# A nanobody against a beta-lactamase family protein from Thermosyntropha lipolytica

An isoleucine on one strand of the target, a beta-lactamase family protein from Thermosyntropha lipolytica, lay where CDR1 and CDR3 of the starting nanobody both reached it. All structures and binding effects described here were computed, and would need experiments to confirm them.

Target sequence: MISPSENMQGIMMIGFFIRPVLPRLYTLAVLLEQAGSGRIGLDEDYVLRAEDKYVQGTRVEGSGILKGMKPGKIYSYRELAYLMITASDNVAANIILDRIGFPIVNKNMLKYYFL

Starting nanobody: QVQLQESGGGLVAAGGSLRLSCAASGNTDGVSITGWYRQAPGKERELVASIRGLFTTNYADSVKGRFTISRDNAKNTVYLAMASLKPEDTAVYYCAAADRSGSSGGYGREEYYQYWGQGTQVTVSS

In silico complex, binder last:
């Protein structure tokens, strides 16, 4: 039996075999579904934290701007989604994944989700 | 410490346009929100527009569709483009900024903003 959480993880693994952008597209789809159901506000503000730049002490690398931004900066979830999709911002993706219930909790997940 | 300097005010005929500028200097890295307030004679100071994050803006109902707030990060400057000006837009316009993180409900309140410019007069003649 595959739980909804395990099925979503399987869908994201298939996305890795097709194109690097597909995990972020699935992340966006889940965010938009939760926003439509009222679990998340797209205009809800998030305050950037220093710890958002790391997973188990490993720096979140790659493209995007948030890795260089000062903690305390404010972004809506709509803006985080924009950065995740348009700039491949892995810090934005990390924040969104945690909010929607699929946190990246170790180095292997980090490497798998962010190419 | 952040210093804000407004410019671009002046006298303009009704229906005309002006663009205000707010240049920020000092430790601007932490600024999370910038806003424009105005105070007409005998009235309380009111929020006109604000910008935060990447592109999140808010406007007072009285200026929606006529005023546009924007930002040039390379110049550390926030602009207020004012079009279709009316005599009731006559006021001193103030730039305000905050580097506080916190409650999202505070952005319309003056006390949320830590840094203020000296103001620039806008006068709209009938």
């Amino acid at each position: 039996m595959i739980s909804p959480s395990e099925n979503m993880q399987g869908i994201m693994m298939i996305g890795f075999f097709i194109r690097p952008v597909l995990p972020r597209l699935y992340t966006l789809a889940v965010l938009l579904e939760q926003a439509g159901s009222g679990r998340i506000g797209l205009d809800e503000d998030y305050v950037l934290r220093a710890e958002d730049k790391y997973v188990q002490g490993t720096r979140v690398e790659g493209s995007g701007i948030l890795k260089g931004m000062k903690p305390g900066k404010i972004y809506s979830y709509r803006e985080l989604a924009y950065l995740m999709i348009t700039a491949s911002d892995n810090v934005a993706a990390n924040i969104i994944l945690d909010r929607i219930g699929f946190p990246i909790v170790n180095k292997n997940m980090l490497k798998y989700y962010f190419l | 410490q952040v210093q804000l300097q407004e410019s671009g005010g002046g006298l303009v005929a009704a229906g005309g346009s002006l663009r205000l500028s707010c240049a920020a200097s000092g430790n601007t890295d932490g600024v999370s929100i910038t806003g424009w307030y105005r105070q007409a004679p005998g009235k309380e100071r009111e929020l006109v527009a604000s910008i935060r994050g990447l592109f999140t803006t808010n406007y007072a109902d009285s200026v929606k569709g006529r005023f546009t707030i924007s930002r040039d990060n390379a110049k550390n400057t926030v602009y207020l483009a004012m079009a279709s000006l009316k005599p009731e837009d006559t006021a001193v316009y103030y730039c305000a900024a905050a580097d506080r993180s916190g409650s999202s409900g505070g952005y319309g309140r003056e006390e949320y903003y830590q840094y203020w410019g000296q103001g620039t007069q806008v006068t709209v003649s009938s």

Numbering runs sequentially along each chain, not by an antibody scheme. That isoleucine, target Ile74, met binder Ser32 and Tyr107. In CDR1, Asp29 and Val31 made backbone hydrogen bonds to target Lys73. In CDR2, Arg52 formed a salt bridge with target Asp45, while Leu54, Phe55 and Thr56 gathered around Glu79 on a target helix. Each change was made in the binder, starting from the best design so far.

## The helix face and the Ile74 strand

Given G30D/L54Y, the model expected greatly diminished binding. Leu54 had rested against target Tyr75, Glu79 and Leu83, while Gly30 only grazed target Lys70. The variant could not be placed with confidence, so its contacts were unknown. Tyrosine may have been too bulky for the space leucine occupied, though the new aspartate could also have mattered. The starting design was kept.

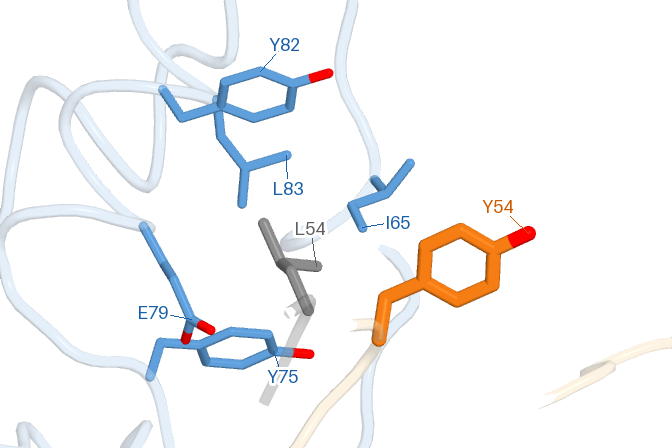
L54Y laid onto the earlier pose, with the old side chain gray, the new one orange, and target Ile65, Tyr75, Glu79, Tyr82 and Leu83 blue. Dashes in these pictures mark polar contacts in a single prediction; some don't hold up in repeat predictions, and the text doesn't count them.

The R100M/Y107V variant was predicted to bind more strongly, and became the best design so far. In CDR3, Arg100 had hardly reached target Ile74, whereas methionine packed against it. Valine retained the Ile74 contact of Tyr107 but gave up its hydrogen bond to target Asp45. Elsewhere, binder Ser32 gained a hydrogen bond to the target's Gly72 backbone, Leu54 reached target Tyr82, and Ser101 stopped packing against target Val47. A more hydrophobic cover for Ile74 plausibly outweighed the losses, although neither change was tested alone.

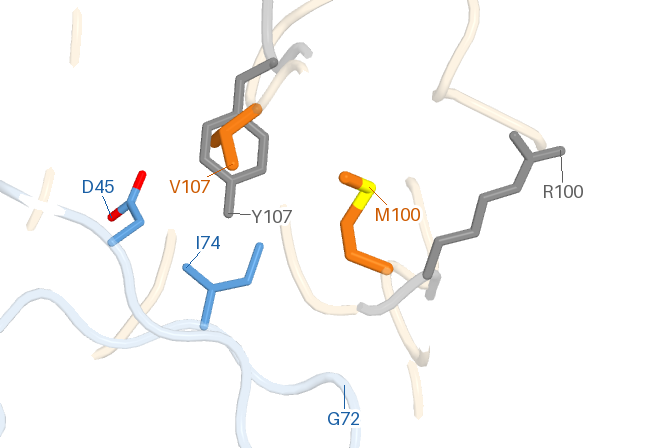
R100M/Y107V, with the old binder laid onto the new pose, beside target Asp45, Gly72 and Ile74.

Relative to the best design so far, V31A/R52L made the modelled interaction much weaker. No reliable pose emerged. Leucine could not replace the salt bridge from Arg52 to target Asp45, which seemed the likelier cause, since Val31 had bonded to target Lys73 through backbone atoms that alanine also has.

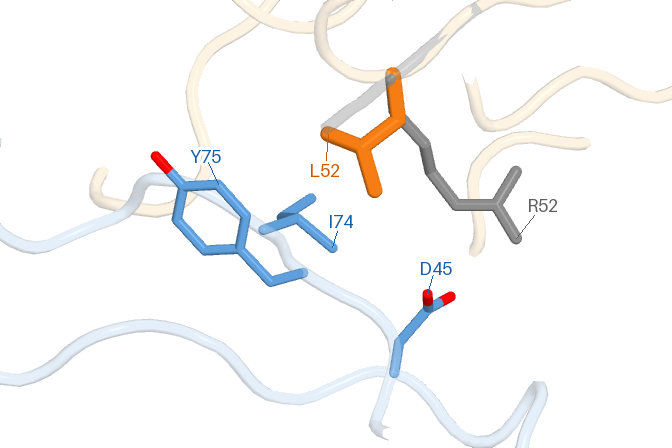
R52L on the earlier pose, with target Asp45, Ile74 and Tyr75.

The F55W/G105R/Y112D form was predicted to grip the target more tightly, and all three changes were carried forward. Like phenylalanine, Trp55 lay against target Glu79 and Tyr82 and made a backbone hydrogen bond to Glu79. CDR3 positions 105 and 112 had no lasting target contact before or after. The larger ring may have covered the helix better, but the unchanged contacts did not explain the gain.

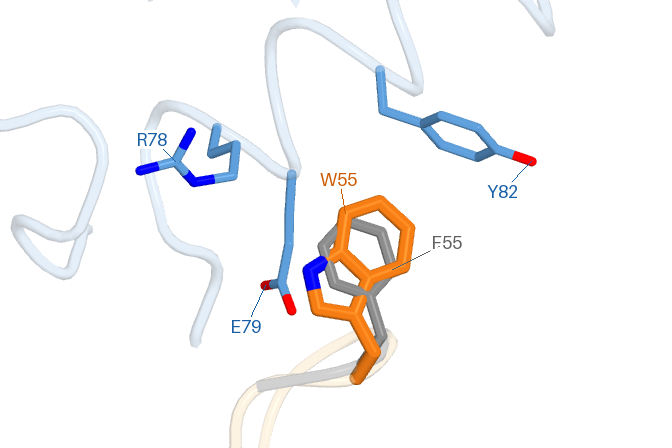
F55W beside target Arg78, Glu79 and Tyr82.

## Asp45 and the surface under CDR2

With R52V/V107A, binding was expected to fall sharply, and the model found no convincing placement. Arg52 had paired with target Asp45 and leaned on Ile74, and Val107 by then touched both. Shortening these side chains removed a charge partner and probably left that part of the target poorly covered.

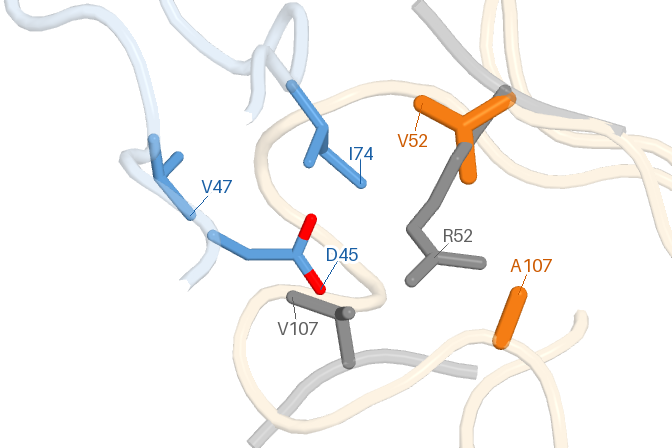
R52V/V107A on the earlier pose, with target Asp45, Val47 and Ile74.

The D29E/L54D variant was computed to bind far less strongly. Asp29 had formed a salt bridge with target Lys70, and Leu54 had nestled among target Tyr75, Glu79, Tyr82 and Leu83. The new pose was uncertain. Glutamate preserved the charge at position 29, so suspicion fell mainly on Asp54, which would bring a carboxylate into largely hydrophobic surroundings, beside the acidic Glu79.

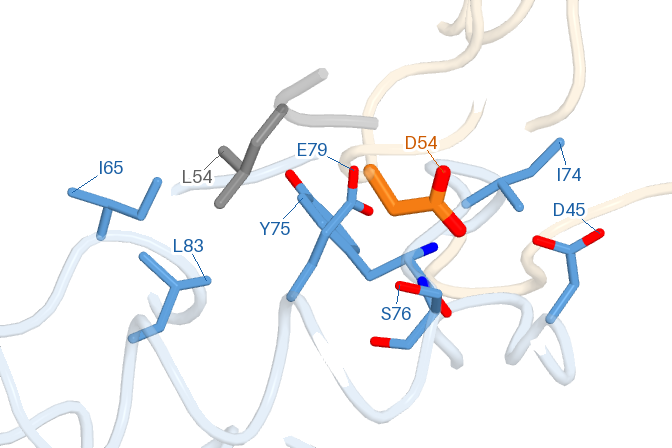
L54D on the earlier pose, with target Asp45, Ile65, Ile74, Tyr75, Ser76, Glu79 and Leu83.

Against the best design so far, G30F/L54F/S101Y greatly weakened the predicted interaction, leaving no dependable pose. Phenylalanine kept position 54 hydrophobic, but a flat ring may not have fitted where branched leucine did. Gly30 had only brushed target Lys73, and Ser101 target Pro71 and Gly72, so large rings there could equally have crowded the interface.

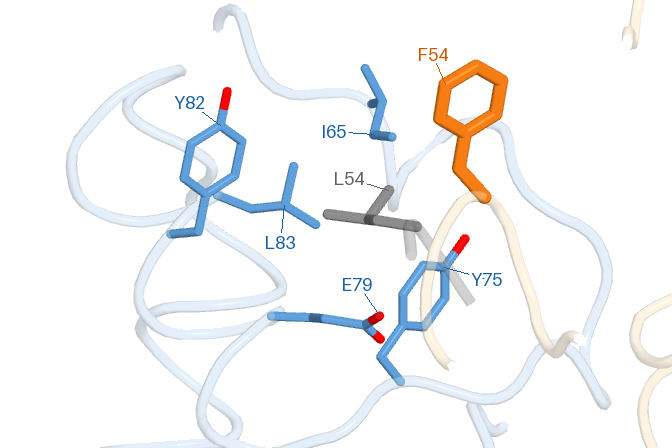
L54F on the earlier pose, with target Ile65, Tyr75, Glu79, Tyr82 and Leu83.

The S32E/W55R/S101L form held the target far less tightly in the prediction, and its position was unresolved. Ser32 had bonded to the target's Gly72 backbone beside Ile74, a spot probably too confined for glutamate. Arginine also removed the aromatic face that Trp55 had offered target Tyr82. Ser101 had been marginal to the interface, but its share in the loss could not be separated.

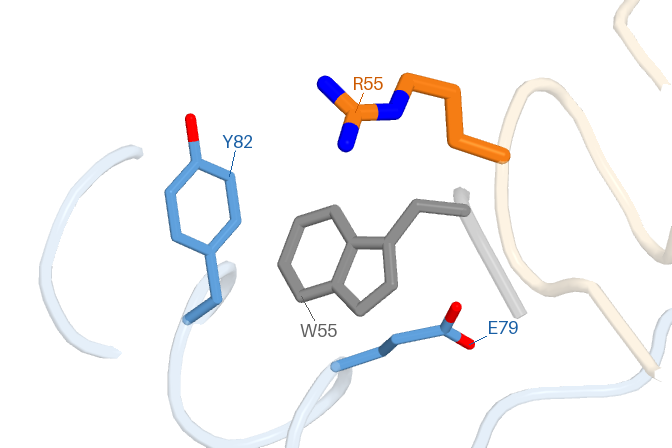
W55R on the earlier pose, with target Glu79 and Tyr82.

## Polar contacts at Gly72, Asp45 and Glu79

Given S32D/R52K, the model expected much poorer binding and could not settle on a pose. Aspartate lacks the hydroxyl with which Ser32 could donate a hydrogen bond to the target's Gly72 backbone. Lysine kept the positive charge suited to target Asp45, but lacked the reach and flat guanidinium group of Arg52, which had also touched target Ile74.

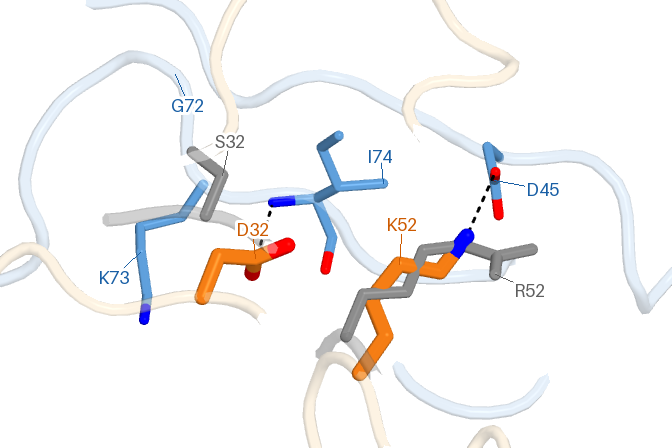
S32D/R52K beside target Asp45, Gly72, Lys73 and Ile74.

The R52H/G53T variant was predicted to bind much less strongly, with no trustworthy pose. Histidine, shorter than arginine and mostly neutral, was an unlikely partner for target Asp45. Gly53 had made a backbone-to-backbone hydrogen bond with target Ile74, and a branched side chain may have obstructed so close an approach.

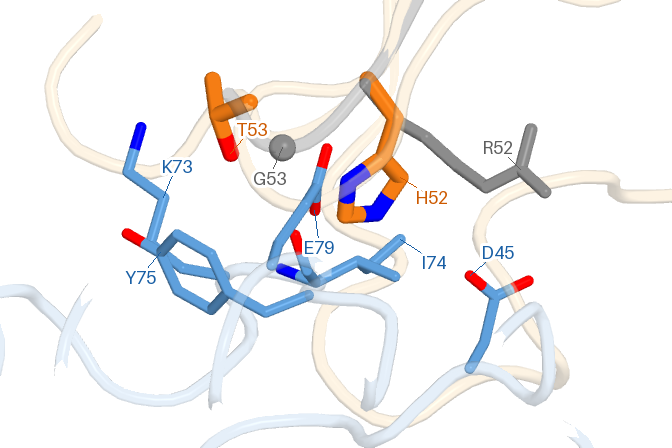
R52H/G53T on the earlier pose, with target Asp45, Lys73, Ile74, Tyr75 and Glu79.

Compared with the best design so far, D29E/T56I made the computed interaction far weaker. Thr56 had hydrogen-bonded to target Glu79 through both backbone and side chain, and isoleucine has no hydroxyl to offer that carboxylate. Lengthening Asp29 might also have disturbed its pairing with target Lys70. The modelled complex was too uncertain to distinguish these explanations.

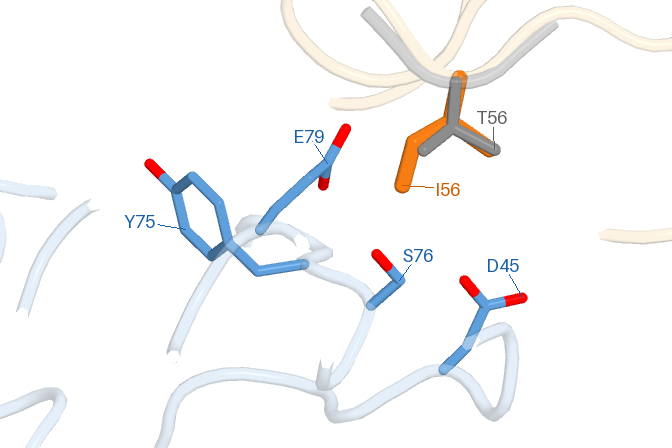
T56I on the earlier pose, with target Asp45, Tyr75, Ser76 and Glu79.

The V31P/R52E form was expected to grip much more loosely, and could not be reliably positioned. Glutamate at 52 would face target Asp45 with a like charge, turning attraction into repulsion. Proline, which restricts the backbone and has no amide hydrogen, could also have disrupted the bond from Val31 to target Lys73.

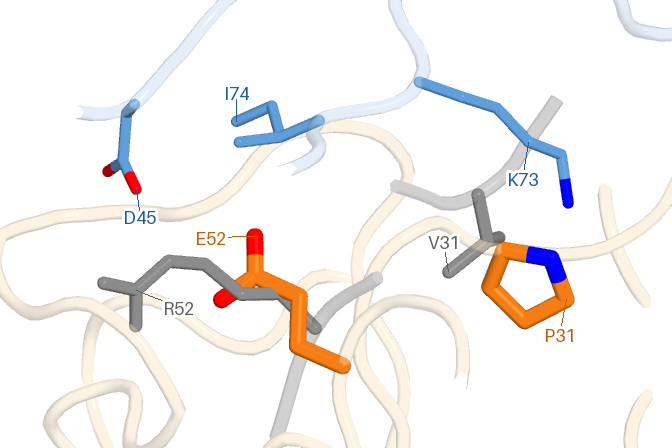
V31P/R52E beside target Asp45, Lys73 and Ile74.

## Packing around Ile74 and Tyr75

With R52K/W55F/M100Y, predicted binding was greatly reduced. Lys52 still formed the salt bridge with target Asp45, Phe55 kept the helix contacts, and Tyr100 lay against target Ile74 as methionine had. However, position 52 no longer touched Ile74, and binder Gly53 lost its backbone bond to that residue. This suggested that the salt bridge was insufficient without a close fit along the strand, although no single change could be blamed.

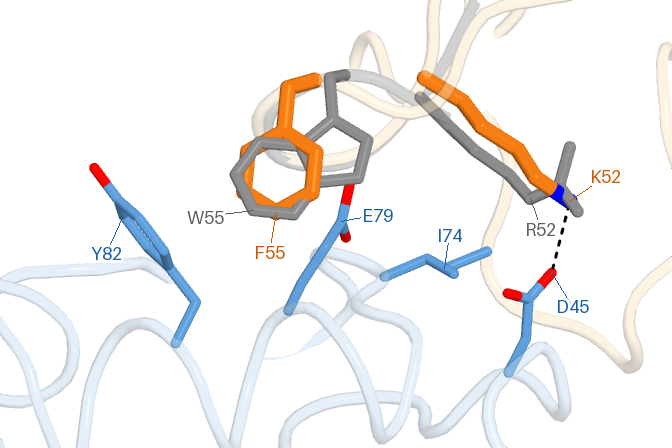
R52K/W55F beside target Asp45, Ile74, Glu79 and Tyr82.

The S32F/S101T variant bound far less strongly in the model, which gave it no clear placement. Threonine was a mild change at a position that only skimmed target Pro71 and Gly72. Phenylalanine seemed more disruptive, removing the hydroxyl of Ser32 and putting a large ring next to target Gly72 and Ile74.

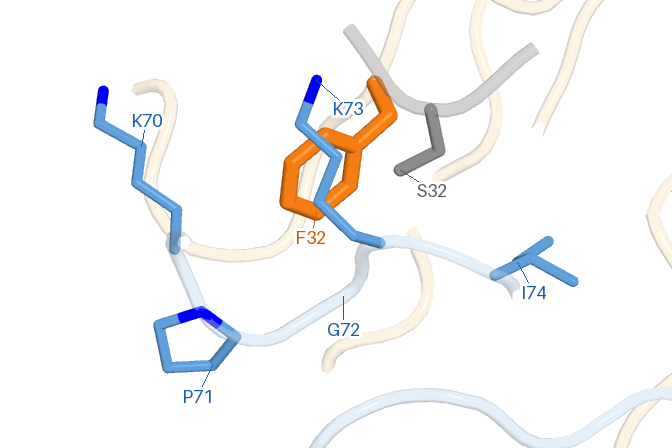
S32F beside target Lys70, Pro71, Gly72, Lys73 and Ile74.

Relative to the best design so far, I33F/L54Y left the predicted interaction much weaker and the pose in doubt. Ile33 had made only glancing contact with target Ile74, whereas Leu54 had fitted between target Tyr75 and the helix. Another loss involving an aromatic residue at 54 supported a shape restriction there, though Phe33 may have contributed.

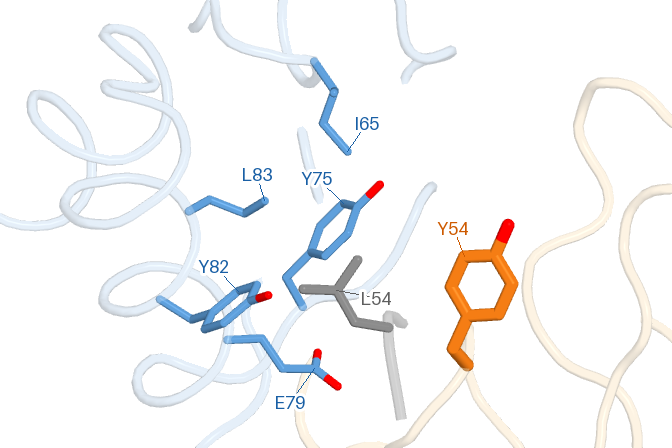
L54Y on the earlier pose, with target Ile65, Tyr75, Glu79, Tyr82 and Leu83.

The V31I/G106D form was computed to grip more tightly, and became the best design so far. Ile31 kept valine's backbone hydrogen bond to target Lys73, and position 106 made no persistent target contact as either glycine or aspartate. The contacts did not account for the improvement, though either change might have steadied its loop.

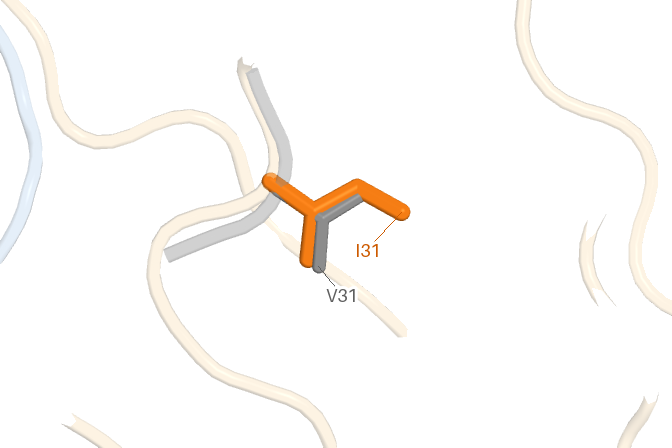
V31I, with no target residue close enough to be drawn.

Given L54D/S103N, the model expected a steep loss of binding and produced no credible pose. Ser103 had scarcely met target Val47, so the likelier cause was again the exchange of leucine, packed among target Tyr75, Tyr82 and Leu83, for a negative charge near Glu79.

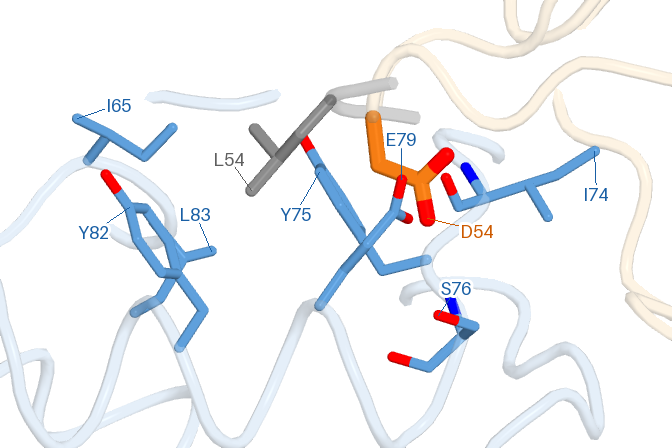
L54D on the earlier pose, with target Ile65, Ile74, Tyr75, Ser76, Glu79, Tyr82 and Leu83.

## The whole interface

The best design overall carried V31I/F55W/R100M/G105R/G106D/Y107V/Y112D. It was predicted to bind far better than the starting nanobody, and its interface was modelled with confidence.

Final nanobody: QVQLQESGGGLVAAGGSLRLSCAASGNTDGISITGWYRQAPGKERELVASIRGLWTTNYADSVKGRFTISRDNAKNTVYLAMASLKPEDTAVYYCAAADMSGSSRDVGREEDYQYWGQGTQVTVSS

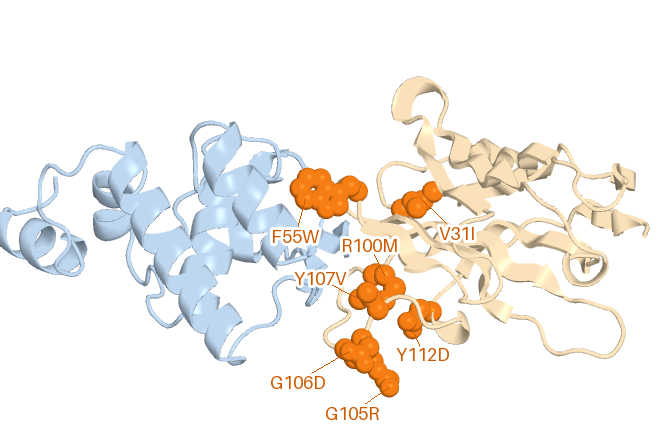
The final complex, with the target pale blue, the binder pale orange and side chains that differ from the start as orange spheres.

The predictions favored a binder that closely surrounded target Ile74. Nonaromatic, hydrophobic Met100 and Val107 covered it from CDR3, joined by Ile33 and a small, hydrogen-bonding Ser32 from CDR1. Arginine at 52 both touched Ile74 and paired with target Asp45, while glycine at 53 bonded to the strand's backbone. Nearby, acidic Asp29 paired with target Lys70, and positions 29 and 31 held target Lys73 through backbone bonds.

At the helix, the favored binder had leucine at 54, an aromatic ring at 55 against target Tyr82, and a hydroxyl at 56 for target Glu79. Designs fared much worse in the predictions when they replaced Arg52, even with lysine, put an aromatic or acidic residue at 54, or added bulk or charge at 32. Single examples also cautioned against branching at 53, arginine at 55 and losing the hydroxyl at 56. Because every design combined changes, each of these preferences remained an inference.